User: The target is a HicB-like antitoxin of toxin-antitoxin system domain-containing protein from Chloroflexota, possibly just one domain of it.

Target sequence: MTFSGVRARKAMTDDERERLIQEIVARPYRKVISGDDMEGYLAEAPELPGCVTAGATVDEALEMLRDAMEGWIECALAAGDPIPEPEATCA

Starting minibinder: NNKERKAAKAMLREMEMVLEKFPEPDEELEEFLERMKEIAKEAIEKGLSKEKIREIMIEMVEEMMEETEEEHKPQLKTLKKFFEKQ

Folding the sequences together gives this model.
Amino acid sequence: MTFSGVRARKAMTDDERERLIQEIVARPYRKVISGDDMEGYLAEAPELPGCVTAGATVDEALEMLRDAMEGWIECALAAGDPIPEPEATCA
Amino acid sequence: NNKERKAAKAMLREMEMVLEKFPEPDEELEEFLERMKEIAKEAIEKGLSKEKIREIMIEMVEEMMEETEEEHKPQLKTLKKFFEKQ
């Protein structure tokens, strides 16, 4: 058994990693928006602990949240950490 | 100018909302988050632009990500993404 063979199977190209991130982020994670036009809007994905962001409008906050989820997932994949499944897919 | 100061204050308000939602930070992360808030407030008082404050915040997050435990890195990455889109 060679070390290089194991690494080749586990090593993903940048394109493969990006496709995996997009696949995972497209899963039906819950998204919670709160706030108002005066204070701004908070957006979070509670199934991904600490995945929180904000924006001036609901649309902006949702756009920001997708980007935040992508970053969260990228870091978890790099660490080899399990990524929580959305509650909807566990039912 | 006044428009720039308003934009920087709005970013600070949104940043504070985000930081309040960090789950159970340990002492190191809590101190970092408080330091970020203090630096942002001081920068606004000194009249730094929103763009400069954003750059400072991104640099602080990047440095923390290099020094912190793996468990904090996904949260910090989302915070970095927040500032990158400011």
């Amino acid at each position: 058994m060679t070390f290089s063979g194991v690494r080749a199977r586990k090593a993903m190209t940048d394109d493969e990693r990006e496709r995996l991130i997009q696949e995972i982020v497209a899963r039906p994670y819950r998204k919670v928006i709160s706030g108002d036009d005066m204070e701004g809007y908070l957006a979070e994905a509670p199934e991904l602990p600490g995945c929180v962001t904000a924006g001036a409008t609901v649309d902006e906050a949702l756009e920001m949240l997708r980007d935040a989820m992508e970053g969260w997932i990228e870091c978890a994949l790099a660490a080899g950490d399990p990524i929580p499944e959305p509650e909807a897919t566990c039912a | 100018n006044n428009k720039e100061r308003k934009a920087a204050k709005a970013m600070l308000r949104e940043m504070e909302m985000v930081l309040e939602k960090f789950p159970e930070p340990d002492e190191e992360l809590e101190e970092f988050l408080e330091r970020m808030k203090e630096i942002a407030k001081e920068a606004i008082e000194k009249g730094l632009s929103k763009e400069k404050i954003r750059e400072i915040m991104i640099e602080m997050v990047e440095e923390m990500m290099e020094e912190t435990e793996e468990e904090h890195k996904p949260q910090l990455k989302t915070l970095k993404k927040f500032f990158e889109k400011q």

Advisor: All structures and binding effects here are computed estimates that only experiments could confirm.

User: The first trial is p.Lys73Phe, in binder helix 4, where the lysine grazes target Cys75. Is it a predicted improvement?

Advisor: No, a large regression, with no reliable model of the complex. Such a faint contact doesn't explain the loss. The starting design remains the template for the next swap.

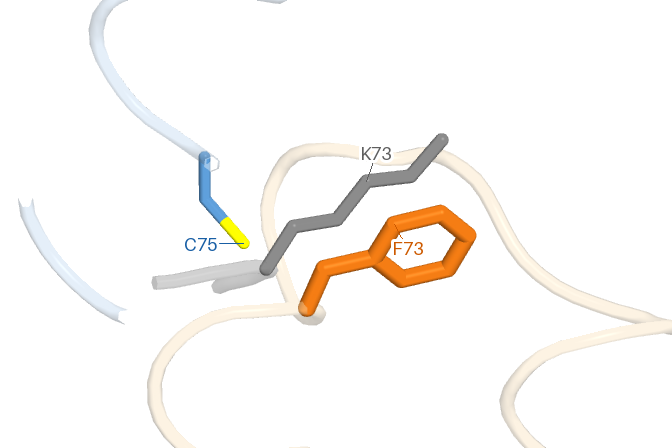
The p.Lys73Phe swap beside target Cys75, with the old side chain gray, the new one orange and target residues blue. Throughout, dashed lines are the polar contacts of just the one model drawn; the text goes by what most predictions agree on, which may be fewer bonds.

User: Val18, in binder helix 1, rests on the target strand at Val52, Thr53 and Ala54. Is p.Val18Leu tolerated without loss of predicted affinity?

Advisor: No, much is lost, and the binder has no dependable placement. Leucine branches farther from the backbone than valine, a shape that may fit this strand poorly.

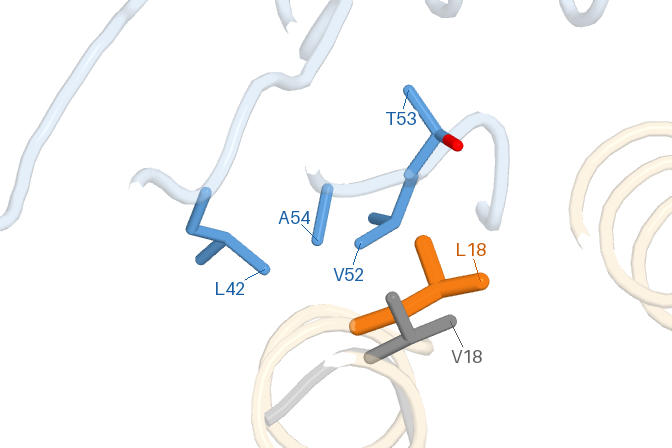
The p.Val18Leu variant overlaid on the template's pose, with target Leu42, Val52, Thr53 and Ala54.

User: With that same valine against target Val52 to Ala54, is p.Val18Ile expected to bind more strongly or more weakly?

Advisor: Far more strongly, and it becomes the template. Ile18 keeps those partners, while binder Lys21 adds packing against target Glu44 and binder Pro23 reaches target Pro49. Unlike leucine, isoleucine retains valine's branch beside the backbone, so its extra carbon probably fills space without spoiling the fit.

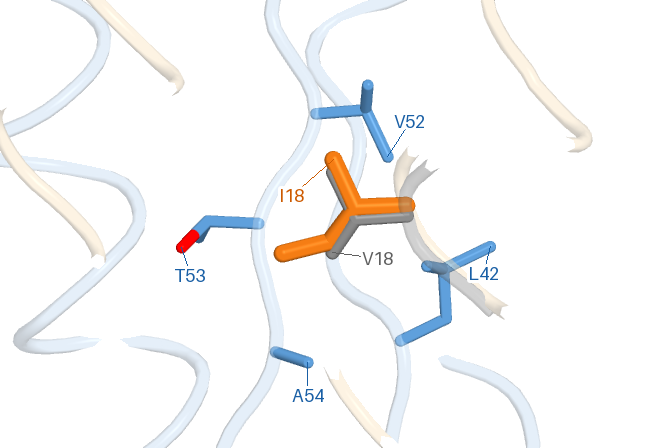
The p.Val18Ile swap with target Leu42, Val52, Thr53 and Ala54.

User: Next come p.Lys81Arg and p.Lys85Arg, in helix 4. Binder Lys81 touches target Gly71 and forms a salt bridge with Asp67, while binder Lys85 touches target Met64. Has predicted binding improved over the template?

Advisor: Yes, it has, and both swaps carry forward. Arg81 keeps the old contacts and adds a salt bridge to target Glu74. Arg85 touches target Asp67 as well as Met64. Arginine's reach and broad charged tip plausibly suit this acidic helix, though the credit can't be divided here.

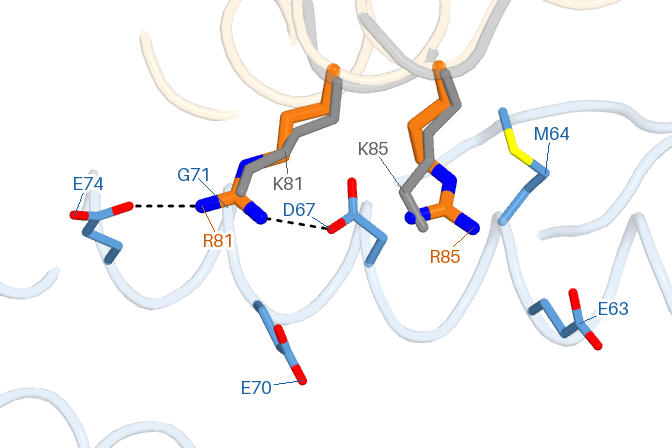
The p.Lys81Arg and p.Lys85Arg swaps with target Met64, Asp67, Gly71 and Glu74.

User: Binder Arg81 now lies over target Gly71, bridging Asp67 and Glu74. Would p.Arg81Leu count as affinity-maturing in the predictions?

Advisor: No, it erodes affinity badly and yields no credible complex. Leucine cannot form salt bridges and probably leaves those acidic groups without a partner.

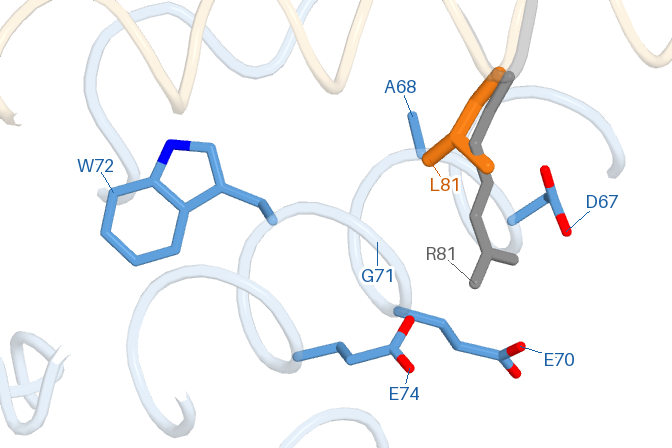
The p.Arg81Leu variant overlaid on the template's pose, with target Asp67, Gly71 and Glu74.

User: Consider p.Asn2Glu, p.Lys21Arg, p.Gln75Met and p.Lys77Glu together. Binder Asn2 has no steady partner. Lys21 touches target Leu42 and Val52 and pairs with Glu44, Gln75 meets target Gly50, and Lys77 touches target Gly71 and Cys75 and pairs with Glu74. Would modelled binding get worse or better?

Advisor: Better, and all four enter the template. Binder Glu2 stays free, Arg21 keeps target Leu42 and the Glu44 salt bridge but leaves Val52, and Met75 still meets target Gly50. Binder Glu77 keeps its packing but puts a negative charge near target Glu74. Binder Met17 also gains target Gly40. These contacts don't clearly explain the gain, and no swap can claim it alone.

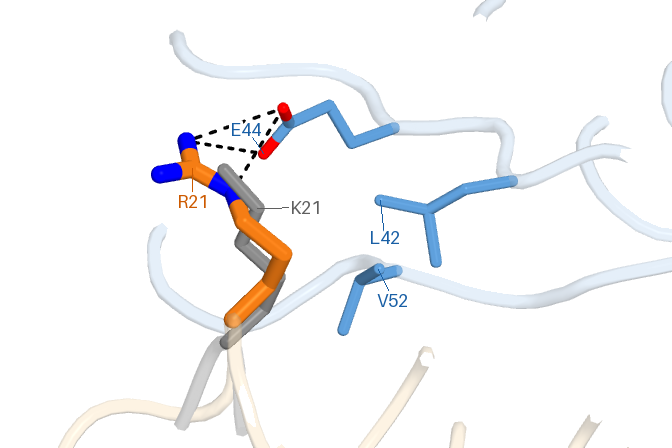
The p.Lys21Arg swap with target Leu42, Glu44 and Val52.

User: Binder Pro23, in a loop, touches target Gly50, and Pro74, in helix 4, sits against target Trp72, Cys75 and Ala76. Do p.Pro23Gln and p.Pro74Phe together improve predicted binding?

Advisor: No, they are a large step back. Gln23 has no lasting contact, while Phe74 keeps proline's partners and adds target Asp81. Losing proline's rigidity at either site could be responsible, as could placing an aromatic ring beside an acid.

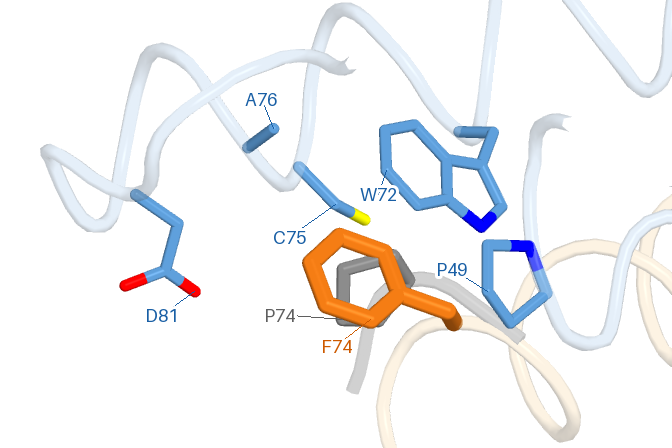
The p.Pro74Phe swap with target Trp72, Cys75, Ala76 and Asp81.

User: Binder Ile18 covers target Val52 to Ala54, and Arg81 bridges target Asp67 and Glu74, also hydrogen bonding to the Asp67 backbone. Are p.Ile18Leu and p.Arg81Leu tolerated together?

Advisor: No, predicted affinity falls steeply and no trustworthy pose emerges. Each leucine was already harmful alone, so the likely problems of shape and lost charge persist.

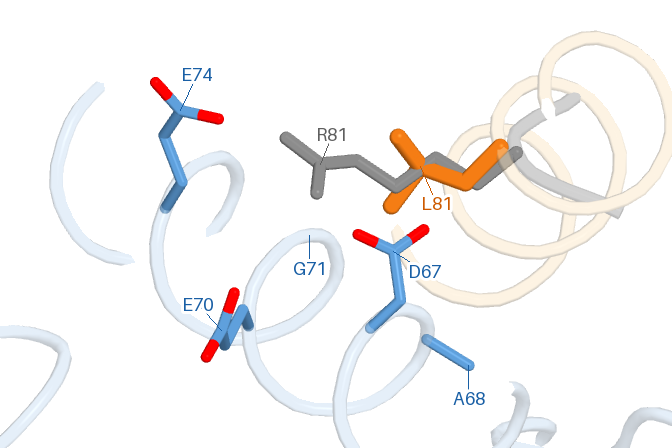
The p.Arg81Leu swap overlaid on the template's pose, with target Asp67, Gly71 and Glu74.

User: This trial combines p.Arg13Glu, p.Glu14Asp, p.Arg21Tyr and p.Pro74Ile. Binder Arg13 brushes target Met38 and Glu39, and Glu14 touches target Ala54 and Gly55 and hydrogen bonds to the Ala56 backbone. Binder Arg21 engages target Leu42 and Glu44, and Pro74 meets target Trp72, Cys75 and Ala76. Stronger or weaker?

Advisor: Much weaker by prediction, with the binding mode left uncertain. Binder Glu13 might repel target Glu39, the shorter Asp14 might miss its hydrogen bond, and Tyr21 cannot form a salt bridge. No single cause is isolated.

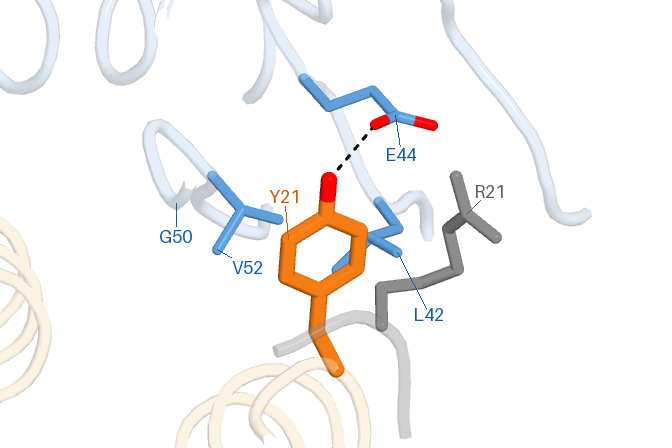
The p.Arg21Tyr swap with target Leu42, Glu44, Gly50 and Val52.

User: Thr78, in binder helix 4, hydrogen bonds to the target's Gly50 backbone and nestles against Cys51, Ala68 and Trp72. Does p.Thr78Ser improve on the template's predicted binding?

Advisor: No, it is about on a par, so threonine stays. Ser78 touches only target Ala68 and hydrogen bonds to that backbone instead, while binder Arg81 loses its backbone bond to target Asp67. A small hydroxyl side chain apparently suffices, perhaps because it can switch partners.

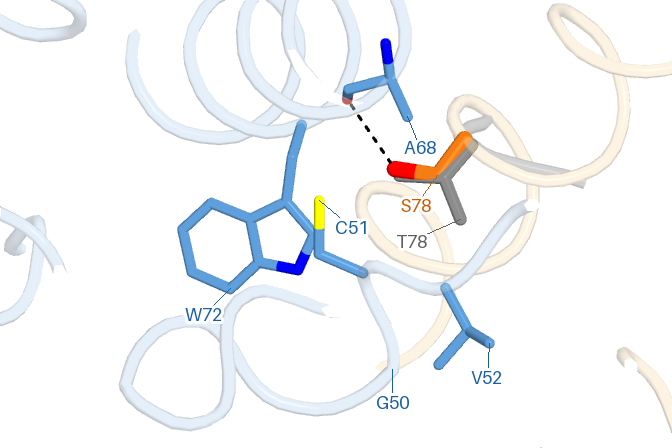
The p.Thr78Ser swap with target Gly50, Cys51, Ala68 and Trp72.

User: The binder's last residue, Gln86, just skims target Met64. Would p.Gln86Trp mature the computed affinity?

Advisor: No, it erodes it sharply, leaving no convincing bound structure. Tryptophan may be too bulky here, but the light original contact offers little explanation.

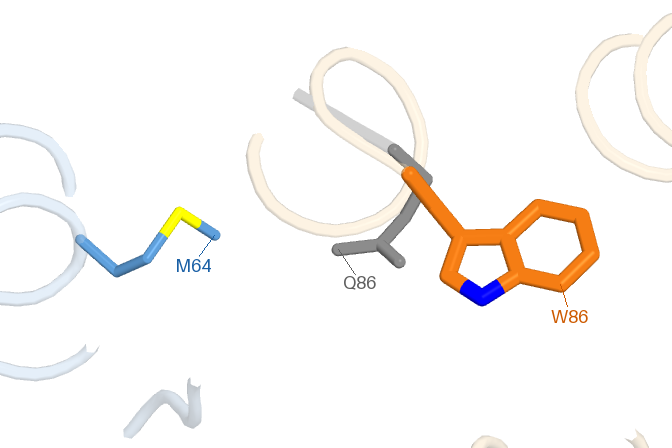
The p.Gln86Trp variant overlaid on the template's pose, with target Met64.

User: Ala10, in binder helix 1, has no consistent target contact. Would p.Ala10Arg make predicted binding worse or better?

Advisor: Neither, and the template stands. Arg10 finds no partner either, which probably explains the indifference. Binder Met17 loses target Gly40 and binder Phe82 loses target Ala54, without evident cost.

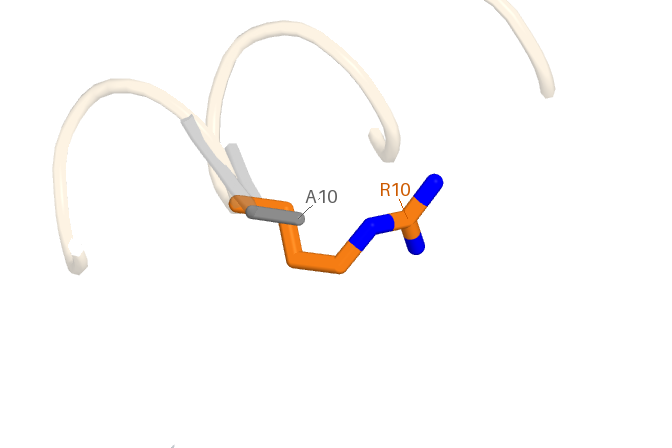
The p.Ala10Arg swap, with no target residue close enough to draw.

User: In the current template, binder Arg85 lies against target Met64 and Asp67 and forms a salt bridge with the latter. Is reverting it with p.Arg85Lys a predicted improvement?

Advisor: No, a major regression. Lys85 touches both residues but lacks the salt bridge. Binder Arg81 also loses packing against target Asp67, although binder Glu77 no longer sits close to target Glu74. Charge alone seems insufficient, and arginine's geometry is probably what holds Asp67.

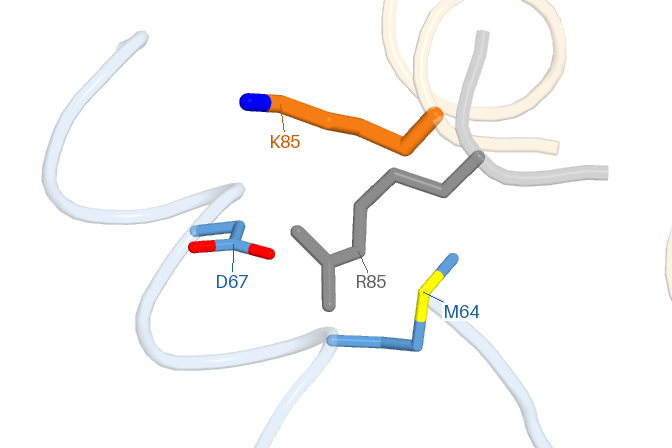
The p.Arg85Lys swap with target Met64 and Asp67.

User: Binder Glu14 lies along target Ala54 and Gly55, bonding to the Ala56 backbone, while Arg85 holds target Met64 and Asp67. Are p.Glu14Arg and p.Arg85Leu tolerated together?

Advisor: No, expected affinity drops heavily, and the complex can't be modelled reliably. Arginine cannot accept a hydrogen bond as glutamate does, and leucine cannot pair with an acid. Either loss might be enough.

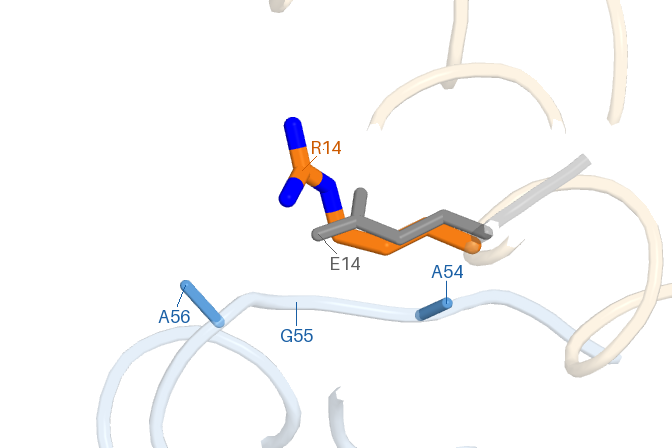
The p.Glu14Arg swap overlaid on the template's pose, with target Ala54, Gly55 and Ala56.

User: Binder Arg21 rests on target Leu42 and pairs with Glu44. Is p.Arg21Phe alone predicted to be stronger or weaker?

Advisor: Far weaker, without a well-defined pose. The site probably needs a flexible positive side chain for target Glu44, which fits both lysine and arginine serving here and the poor showing of the tyrosine combination.

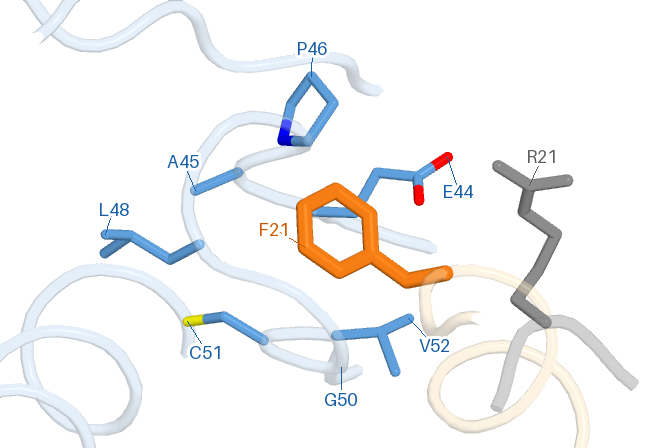
The p.Arg21Phe variant overlaid on the template's pose, with target Glu44, Gly50 and Val52.

User: Take p.Met17Arg, p.Phe22Ile, p.Met75Ile and p.Phe82Asp. Binder Met17 touches target Gly40, Phe22 grazes target Gly50 and Val52, Met75 meets target Gly50, and Phe82 leans on target Ala54 and Met64. Has computed binding improved?

Advisor: No, it has declined greatly, and no reliable arrangement appears. Putting charges at binder positions 17 and 82, where nonpolar side chains met the target, is a plausible cause, but the isoleucines could contribute too.

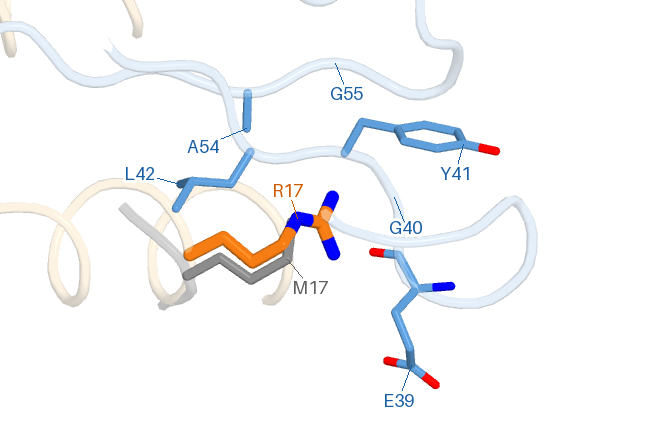
The p.Met17Arg swap overlaid on the template's pose, with target Glu39, Gly40, Tyr41 and Leu42.

User: What about p.Arg21Ala, p.Glu77Ala, p.Phe82Leu and p.Arg85Phe? Binder Arg21 and Arg85 pair with target Glu44 and Asp67, respectively. Binder Glu77 touches target Gly71 and Cys75 near Glu74, and Phe82 meets target Ala54 and Met64. Is this set affinity-maturing?

Advisor: No, predicted affinity erodes severely, and the binder's placement is unclear. Giving up both arginines' salt bridges probably outweighs any relief of repulsion at binder position 77, though the individual effects are unknown.

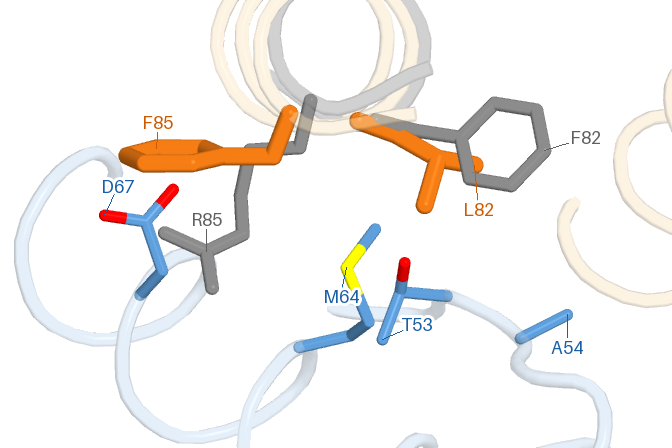
The p.Arg85Phe and p.Phe82Leu swaps overlaid on the template's pose, with target Ala54, Met64 and Asp67.

User: Binder Pro74 sits against target Trp72, Cys75 and Ala76, and Arg85 against target Met64 and Asp67. Would p.Pro74Val with p.Arg85Tyr make modelled binding worse or better?

Advisor: Much worse, with no dependable complex. Tyrosine gives up the salt bridge to target Asp67, which may be explanation enough, so valine's share is uncertain.

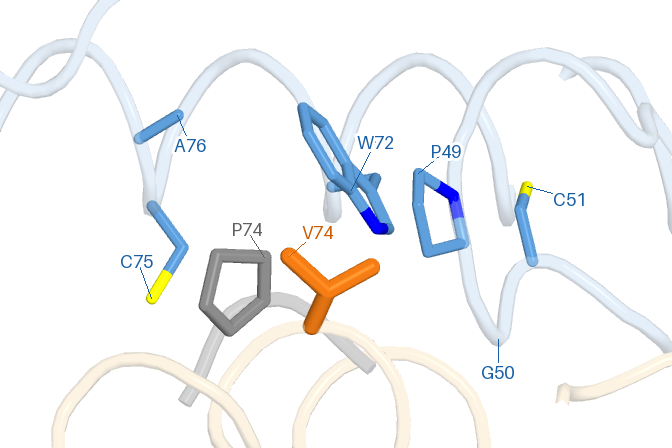
The p.Pro74Val swap overlaid on the template's pose, with target Trp72, Cys75 and Ala76.

User: Which design is best overall, and what does this target want?

Advisor: The best carries p.Asn2Glu, p.Val18Ile, p.Lys21Arg, p.Gln75Met, p.Lys77Glu, p.Lys81Arg and p.Lys85Arg. It is predicted to bind far better than the starting design, with a confidently modelled interface.

Final sequence: NEKERKAAKAMLREMEMILERFPEPDEELEEFLERMKEIAKEAIEKGLSKEKIREIMIEMVEEMMEETEEEHKPMLETLKRFFERQ

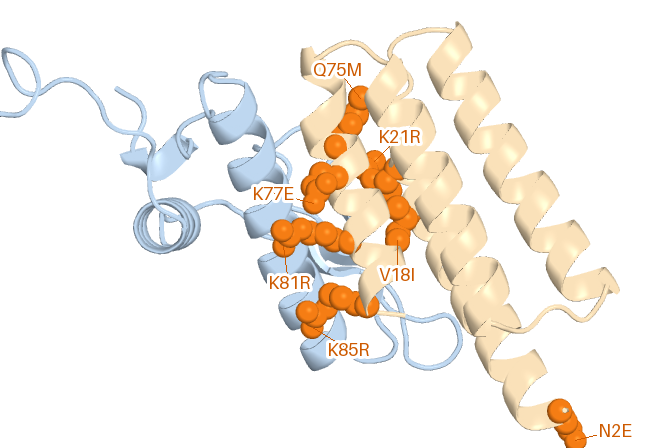
The final complex, with the target pale blue, the binder pale orange and side chains that differ from the start as orange spheres.

The predictions favor a binder that fits the target's strands with helix 1 and meets its acidic helix with helix 4. In helix 1, they favor isoleucine at 18 against target Val52 to Ala54, and a positive side chain at 21 for target Glu44. In helix 4, they favor arginine at 81 for target Asp67 and Glu74, arginine at 85 for target Asp67, and threonine or serine at 78.

Binder Glu14, Met17, Pro23, Pro74 and Phe82 also line the interface and seem worth keeping, though none was changed alone. The predictions argue against leucine at binder position 18, uncharged side chains at 21, 81 or 85, a return to lysine at 85, and large aromatic rings at the fringe positions 73 and 86.